# Design review: a minibinder against a DUF4160 protein

The target was a bacterial DUF4160 domain-containing protein.

Target sequence: MPTVLQVGPYSFIFFSSDRGEPPHIHVKRDKQIAKFWLDPVSLEKNRGFKEHELNQIDRLVAEH

Starting binder sequence: SNLSSEERVELARILSRIYRALMRREFRARRRGRRGEGEARMLAEHISIIERALTVLARKSPRARRIFAEAEFNALEEEAEEEAEQ

Predicted starting complex, target first:
Amino acid sequence: MPTVLQVGPYSFIFFSSDRGEPPHIHVKRDKQIAKFWLDPVSLEKNRGFKEHELNQIDRLVAEH
Amino acid sequence: SNLSSEERVELARILSRIYRALMRREFRARRRGRRGEGEARMLAEHISIIERALTVLARKSPRARRIFAEAEFNALEEEAEEEAEQ
């Protein structure tokens, strides 16, 4: 089961295994979902988040 | 000696369909609270086995990796959509 961390309106979802990929996370809010790489932090895929939300998420990922 | 490249991709497609179905069922079982705990636990165990198999395929095949990554993303998207509709 993945670990879920709630930060403000966002749920950060961490899987314990690498799944054959570099370090990454998923972020969801309401119906929106995005995937970010962690090293370095960068957006991989976005479904529904607006640019200002992605910028906010990017800062939160960098803090944590 | 083992599976061909095309067989690895086909197996990843099959396992990803199963993965998504199990993810939906596990999510719905969790929403039933204590009544769904036993089913959710069982489904989580089955999901874990499928995830391990898909990870092995993903390490051997870039196409299988993409298939698994898409299934994972789409499963999480479906969960988000269902939660928002409550």

Every structure and binding outcome described here was predicted by computation, not measured.

## F73I

Binder Phe73, in helix 3, rested against target His26, Ile33, Ala34, Lys35, Lys45 and Arg47. The predicted effect of F73I on binding was strongly unfavorable, so the starting design remained the running best. The variant could not be placed reliably, suggesting that a smaller, branched side chain could not replace the broad aromatic face.

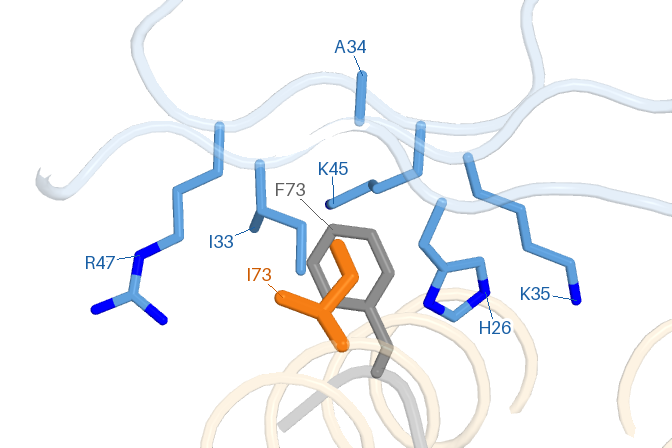
F73I, with the old side chain gray, the new one orange, and target residues including His26, Ile33 and Lys45 blue. These views use one predicted model apiece and draw its polar contacts as dashes; some don't hold up in repeat predictions, and the text doesn't count them.

## A58E

Binder Ala58, in helix 2, grazed target Arg19 and Gly20. Given A58E, the binder was expected to bind worse, and the edit was dropped. No dependable pose emerged to explain why.

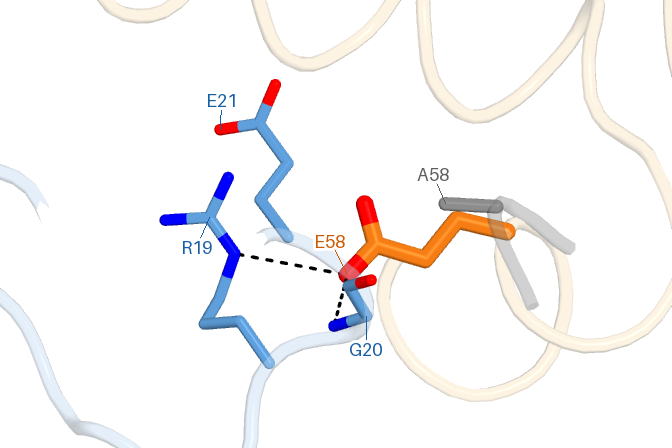
A58E beside target Arg19, Gly20 and Glu21.

## A44W, F73W and E81D

Binder Ala44, in helix 2, touched target Met1, while binder Phe73 covered the strands around target Ile33 and binder Glu81 brushed target Lys31. The modeled complex suggested that these edits tightened binding, and the variant became the running best.

Trp44 spread across target Met1, Pro2 and Phe15, Trp73 added target Asn46 to the earlier contacts, and Asp81 formed a salt bridge with target Arg47. Larger rings probably buried more surface, though no edit could be credited alone.

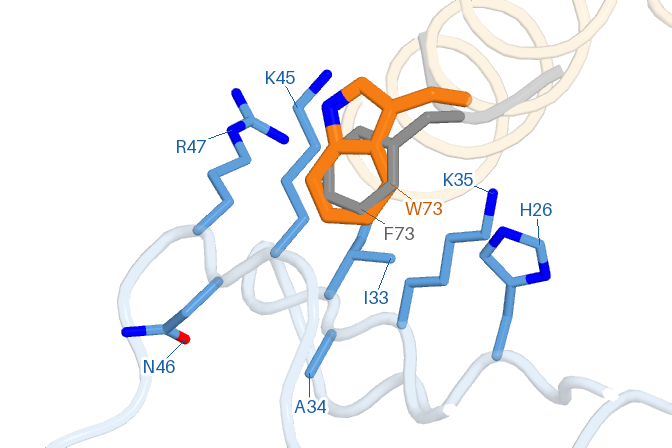
F73W against target His26, Ile33, Lys45, Asn46 and Arg47.

## E51R, A58E and E77A

Binder Glu51 and Glu77 formed salt bridges with target Arg19 and Arg47, respectively, while binder Ala58 skimmed target Arg19 and Gly20. The computed verdict on binding was favorable, and all three edits were carried forward.

Arg51 lay against target Phe15, and Ala77 gave up its bridge. Glu58 paired with target Arg19 and hydrogen-bonded to the Gly20 backbone, while binder Glu72 gained a hydrogen bond to target His24. A58E had lost on its own, so it may suit Arg19 only once the competing acid at binder position 51 is gone.

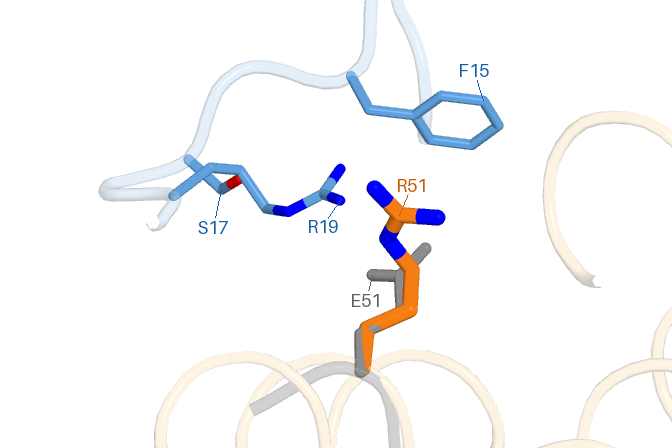
E51R near target Phe15, Ser17 and Arg19.

## T55E, E72R and E83Q

Binder Thr55 touched target Arg19, binder Glu72 engaged target Phe15, Arg19, His24 and His26, and binder Glu83 paired with target Lys28. With these edits, the binder was expected to bind far worse, and none was kept.

Arg72 paired with target Glu21 instead, Glu55 and Gln83 made only glancing contact, and binder Glu58 lost its bridge. Depriving target Arg19 of acidic partners was a plausible cause.

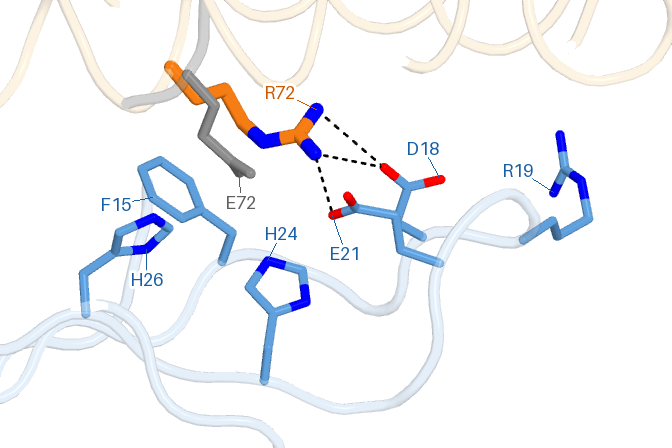
E72R among target Phe15, Arg19, Glu21 and His26.

## E58G, R65F and E72G

Binder Glu58 and Glu72 both bridged to target Arg19, and binder Arg65 leaned on target Glu21. Modeling suggested that these edits greatly loosened binding versus the running best. No reliable pose emerged. The glycines removed both acids and may also have destabilized their helices.

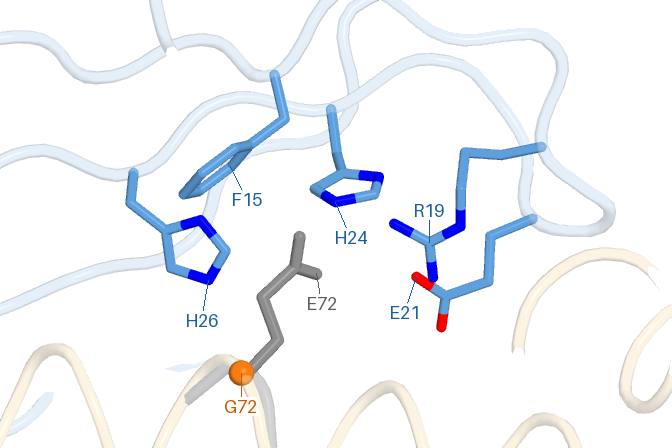
E72G, overlaid on the earlier design's pose, near target Arg19, His24 and His26.

## R65M

In the running best, binder Arg65 touched target Glu21 without the salt bridge it had made at the start. The predicted effect of R65M on binding was favorable, and the edit was retained. Met65 contacted both Gly20 and Glu21 of the target, so a flexible, uncharged side chain probably fitted this loop more closely.

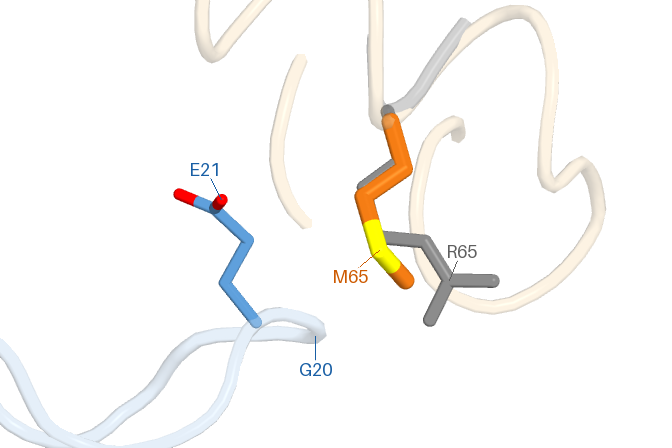
R65M beside target Gly20 and Glu21.

## E72L

Binder Glu72 lay against target Phe15 and His26, bridged to Arg19 and hydrogen-bonded to His24. Given E72L, the binder was expected to bind far worse, and the edit was discarded. Its placement was uncertain. Leucine offers similar bulk without the carboxylate, which pointed to the polar interactions as the important loss.

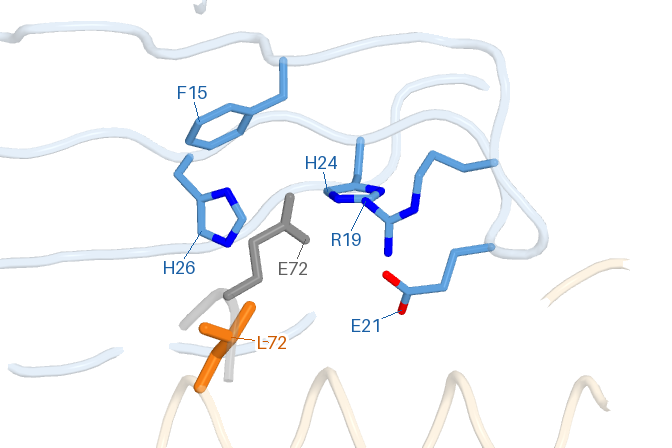
E72L, overlaid on the earlier design's pose, near target Phe15, Arg19 and His24.

## E26H, A69V and A84P

Binder Glu26 grazed target Met1, binder Ala69 grazed target Glu21 and Lys35, and binder Ala84 sat against target Lys31. The modeled complex indicated much looser binding with these edits, so the running best stood.

Binder His26 and Val69 settled against target Met1 and Glu21, respectively, but Pro84 scarcely reached target Lys31. Binder Thr55 and Glu58 also lost packing against the target's Arg19–Gly20 loop, perhaps because the added bulk shifted the binder.

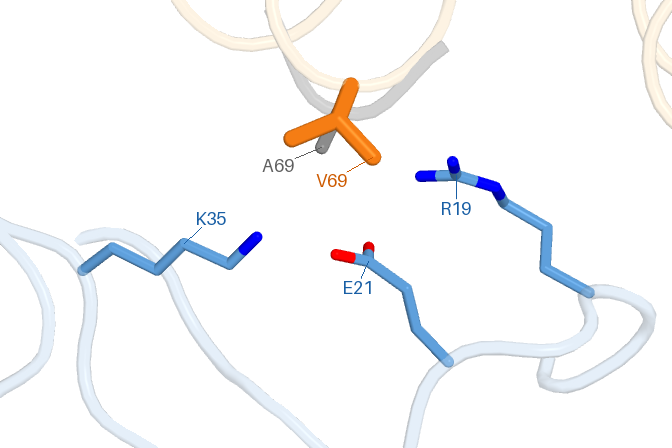
A69V near target Arg19, Glu21 and Lys35.

## E72S, A77P and A84L

Binder Glu72 held target Arg19 and His24, binder Ala77 brushed target Ile33 and Arg47, and binder Ala84 met target Lys31. The computed verdict on binding was strongly unfavorable, and the variant was dropped. It had no trustworthy pose. Losing the acid or putting proline inside helix 3 could each have been responsible.

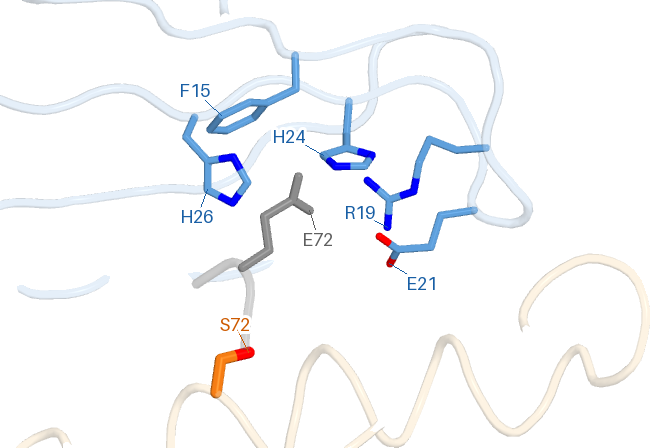
E72S, overlaid on the earlier design's pose, near target Arg19, His24 and His26.

## T55H

Binder Thr55, in helix 2, rested against target Arg19. With T55H, the binder was expected to bind worse, so threonine stayed. His55 still touched target Arg19, but binder Glu58 lost its salt bridge there, suggesting that the larger ring disturbed the neighboring pair.

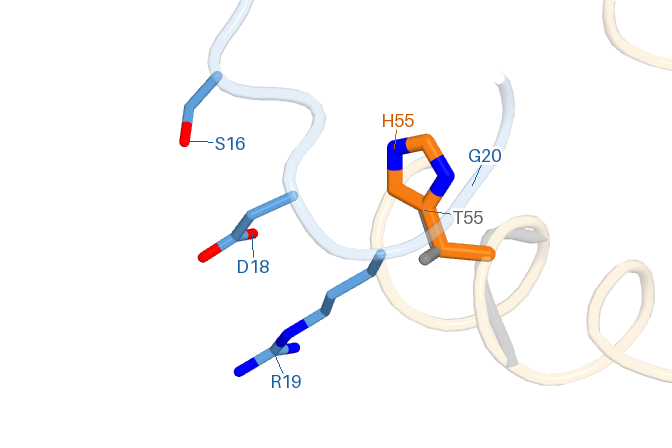
T55H beside target Asp18, Arg19 and Gly20.

## W44V

Binder Trp44 covered target Met1, Pro2 and Phe15. The modeled complex suggested that W44V greatly loosened binding, and tryptophan was kept. Val44 reached only target Met1, probably being too short to span this hydrophobic patch.

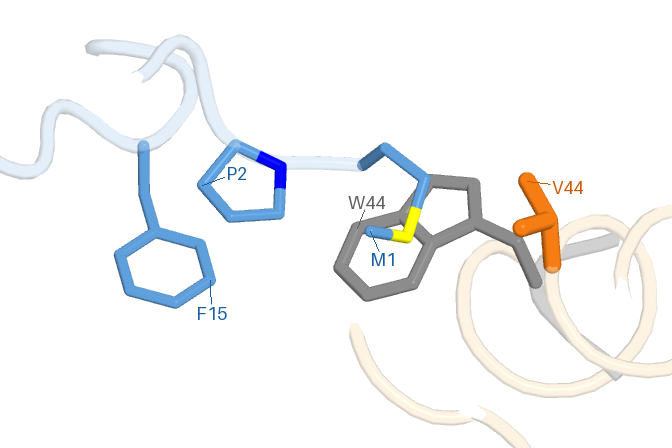
W44V beside target Met1, Pro2 and Phe15.

## E72R

Binder Glu72 paired with target Arg19 but also sat near the like-charged target Glu21. The predicted effect of E72R alone on binding was strongly unfavorable, and glutamate stayed.

Arg72 still touched target Phe15 and His26 and found a bridge to Asp18. However, the bond to target His24 vanished, and target Arg19 lost its bridges to binder positions 58 and 72. The new pair apparently could not replace that network.

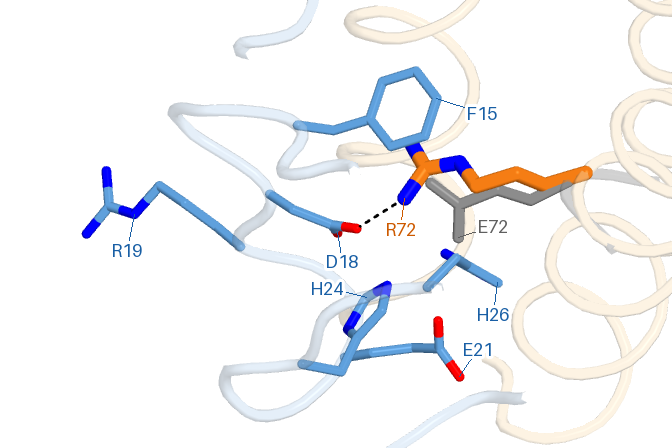
E72R among target Phe15, Asp18, Arg19 and His26.

## A69I

Binder Ala69, in helix 3, lightly touched target Glu21 and Lys35. Given A69I, the binder was expected to bind far worse, and the edit was rejected. No dependable pose was found. Together with the earlier valine variant, this suggested little tolerance for larger, β-branched residues here.

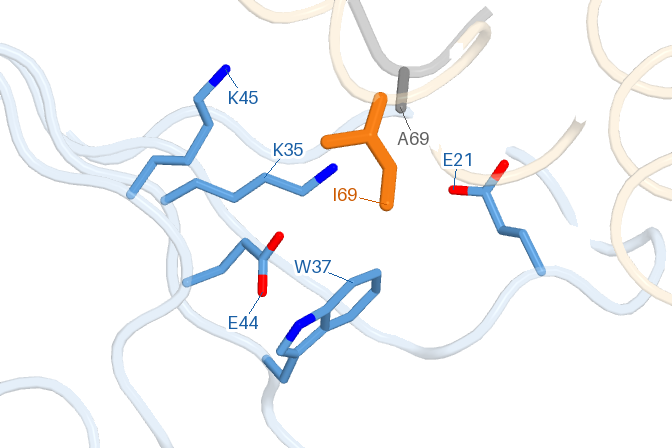
A69I near target Glu21, Lys35 and Trp37.

## Y19R, E72R and A77I

Binder Tyr19 grazed target Phe15, binder Glu72 held target Arg19 and His24, and binder Ala77 skimmed target Ile33 and Arg47. Modeling indicated that these edits greatly loosened binding versus the running best. The variant could not be placed reliably, and E72R, already costly alone, may have sufficed to explain the loss.

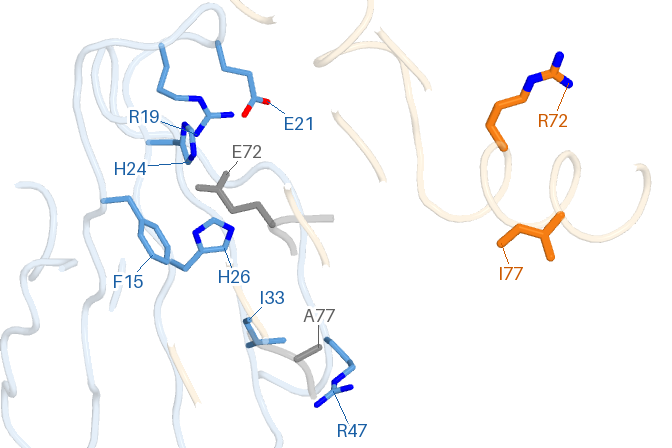
E72R and A77I, overlaid on the earlier design's pose, near target Arg19, His26, Ile33 and Arg47.

## A77I, D81Y and A84V

Binder Ala77 brushed target Ile33 and Arg47, binder Asp81 bridged to that arginine, and binder Ala84 touched target Lys31. The computed verdict on binding was strongly unfavorable, and none of the edits was kept. With the pose uncertain, the removed acid and crowding along helix 3 were only possible explanations.

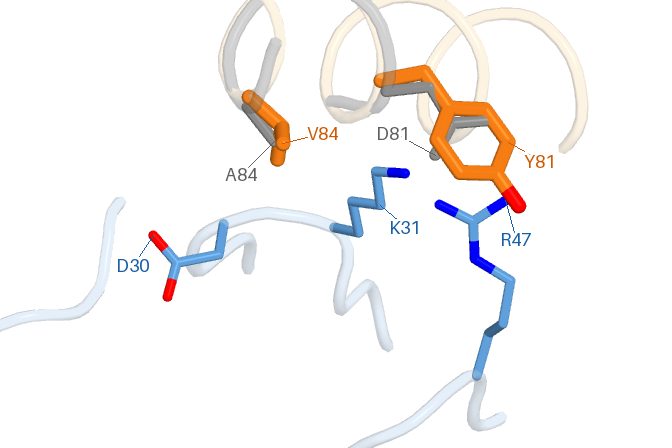
D81Y and A84V, overlaid on the earlier design's pose, near target Asp30, Lys31 and Arg47.

## A80N

Binder Ala80 sat against target Lys31. With A80N, the binder was expected to bind worse, so alanine stayed. Asn80 touched target Lys28 and Lys31 and hydrogen-bonded to the backbone of target Asp30, Lys31 and Gln32. These added contacts did not explain the result.

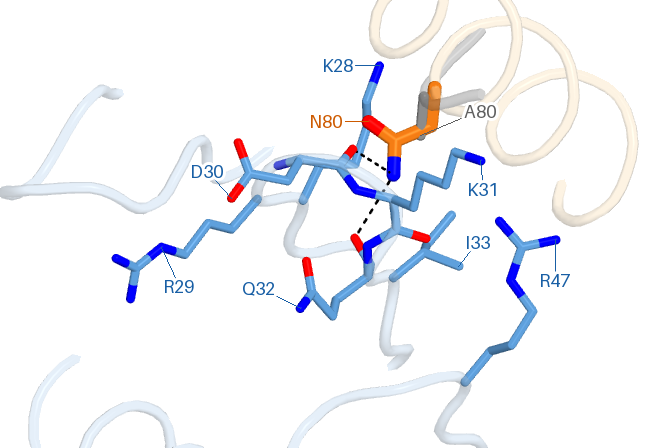
A80N beside target Lys28, Asp30, Lys31 and Gln32.

## The overall best design

The best design carried A44W, E51R, A58E, R65M, F73W, E77A and E81D. It was predicted to bind far better than the start, with a confidently modeled interface.

Final binder sequence: SNLSSEERVELARILSRIYRALMRREFRARRRGRRGEGEARMLWEHISIIRRALTVLERKSPRAMRIFAEAEWNALAEEADEEAEQ

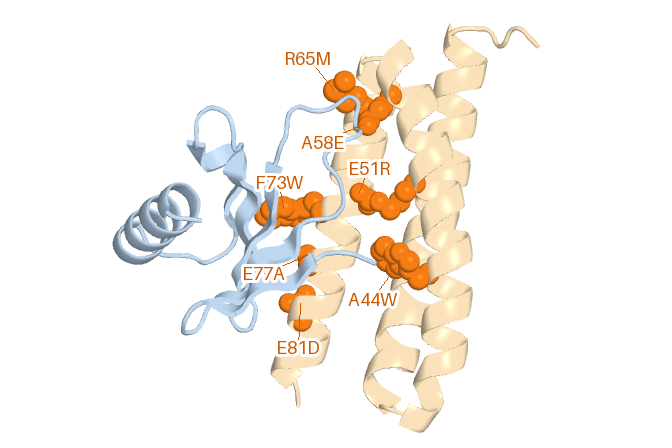
The final complex, with the target pale blue, the binder pale orange, and side chains that differ from the start as orange spheres.

## What this target wants from a binder

The predictions favored large aromatic side chains at two binder positions: 44, over target Met1, Pro2 and Phe15, and 73, across the target strands bearing His26, Ile33 and Lys45. Smaller aliphatic replacements were very costly at both.

They also favored acids around target Arg19. Binder Glu72 had the strongest support, since every variant replacing it fared far worse. Binder Glu58 succeeded only alongside E51R and E77A, and binder Asp81, paired with target Arg47, likewise arrived in a group. Along the target's Arg19–Glu21 loop, the models preferred threonine to histidine at binder position 55 and methionine to arginine at 65.

The predictions argued against enlarging binder Ala69 or Ala80 and, less certainly because the edits were combined, against bulk or proline at 77 and 84. New contacts did not pay off in any variant that broke the final design's salt bridges to target Arg19.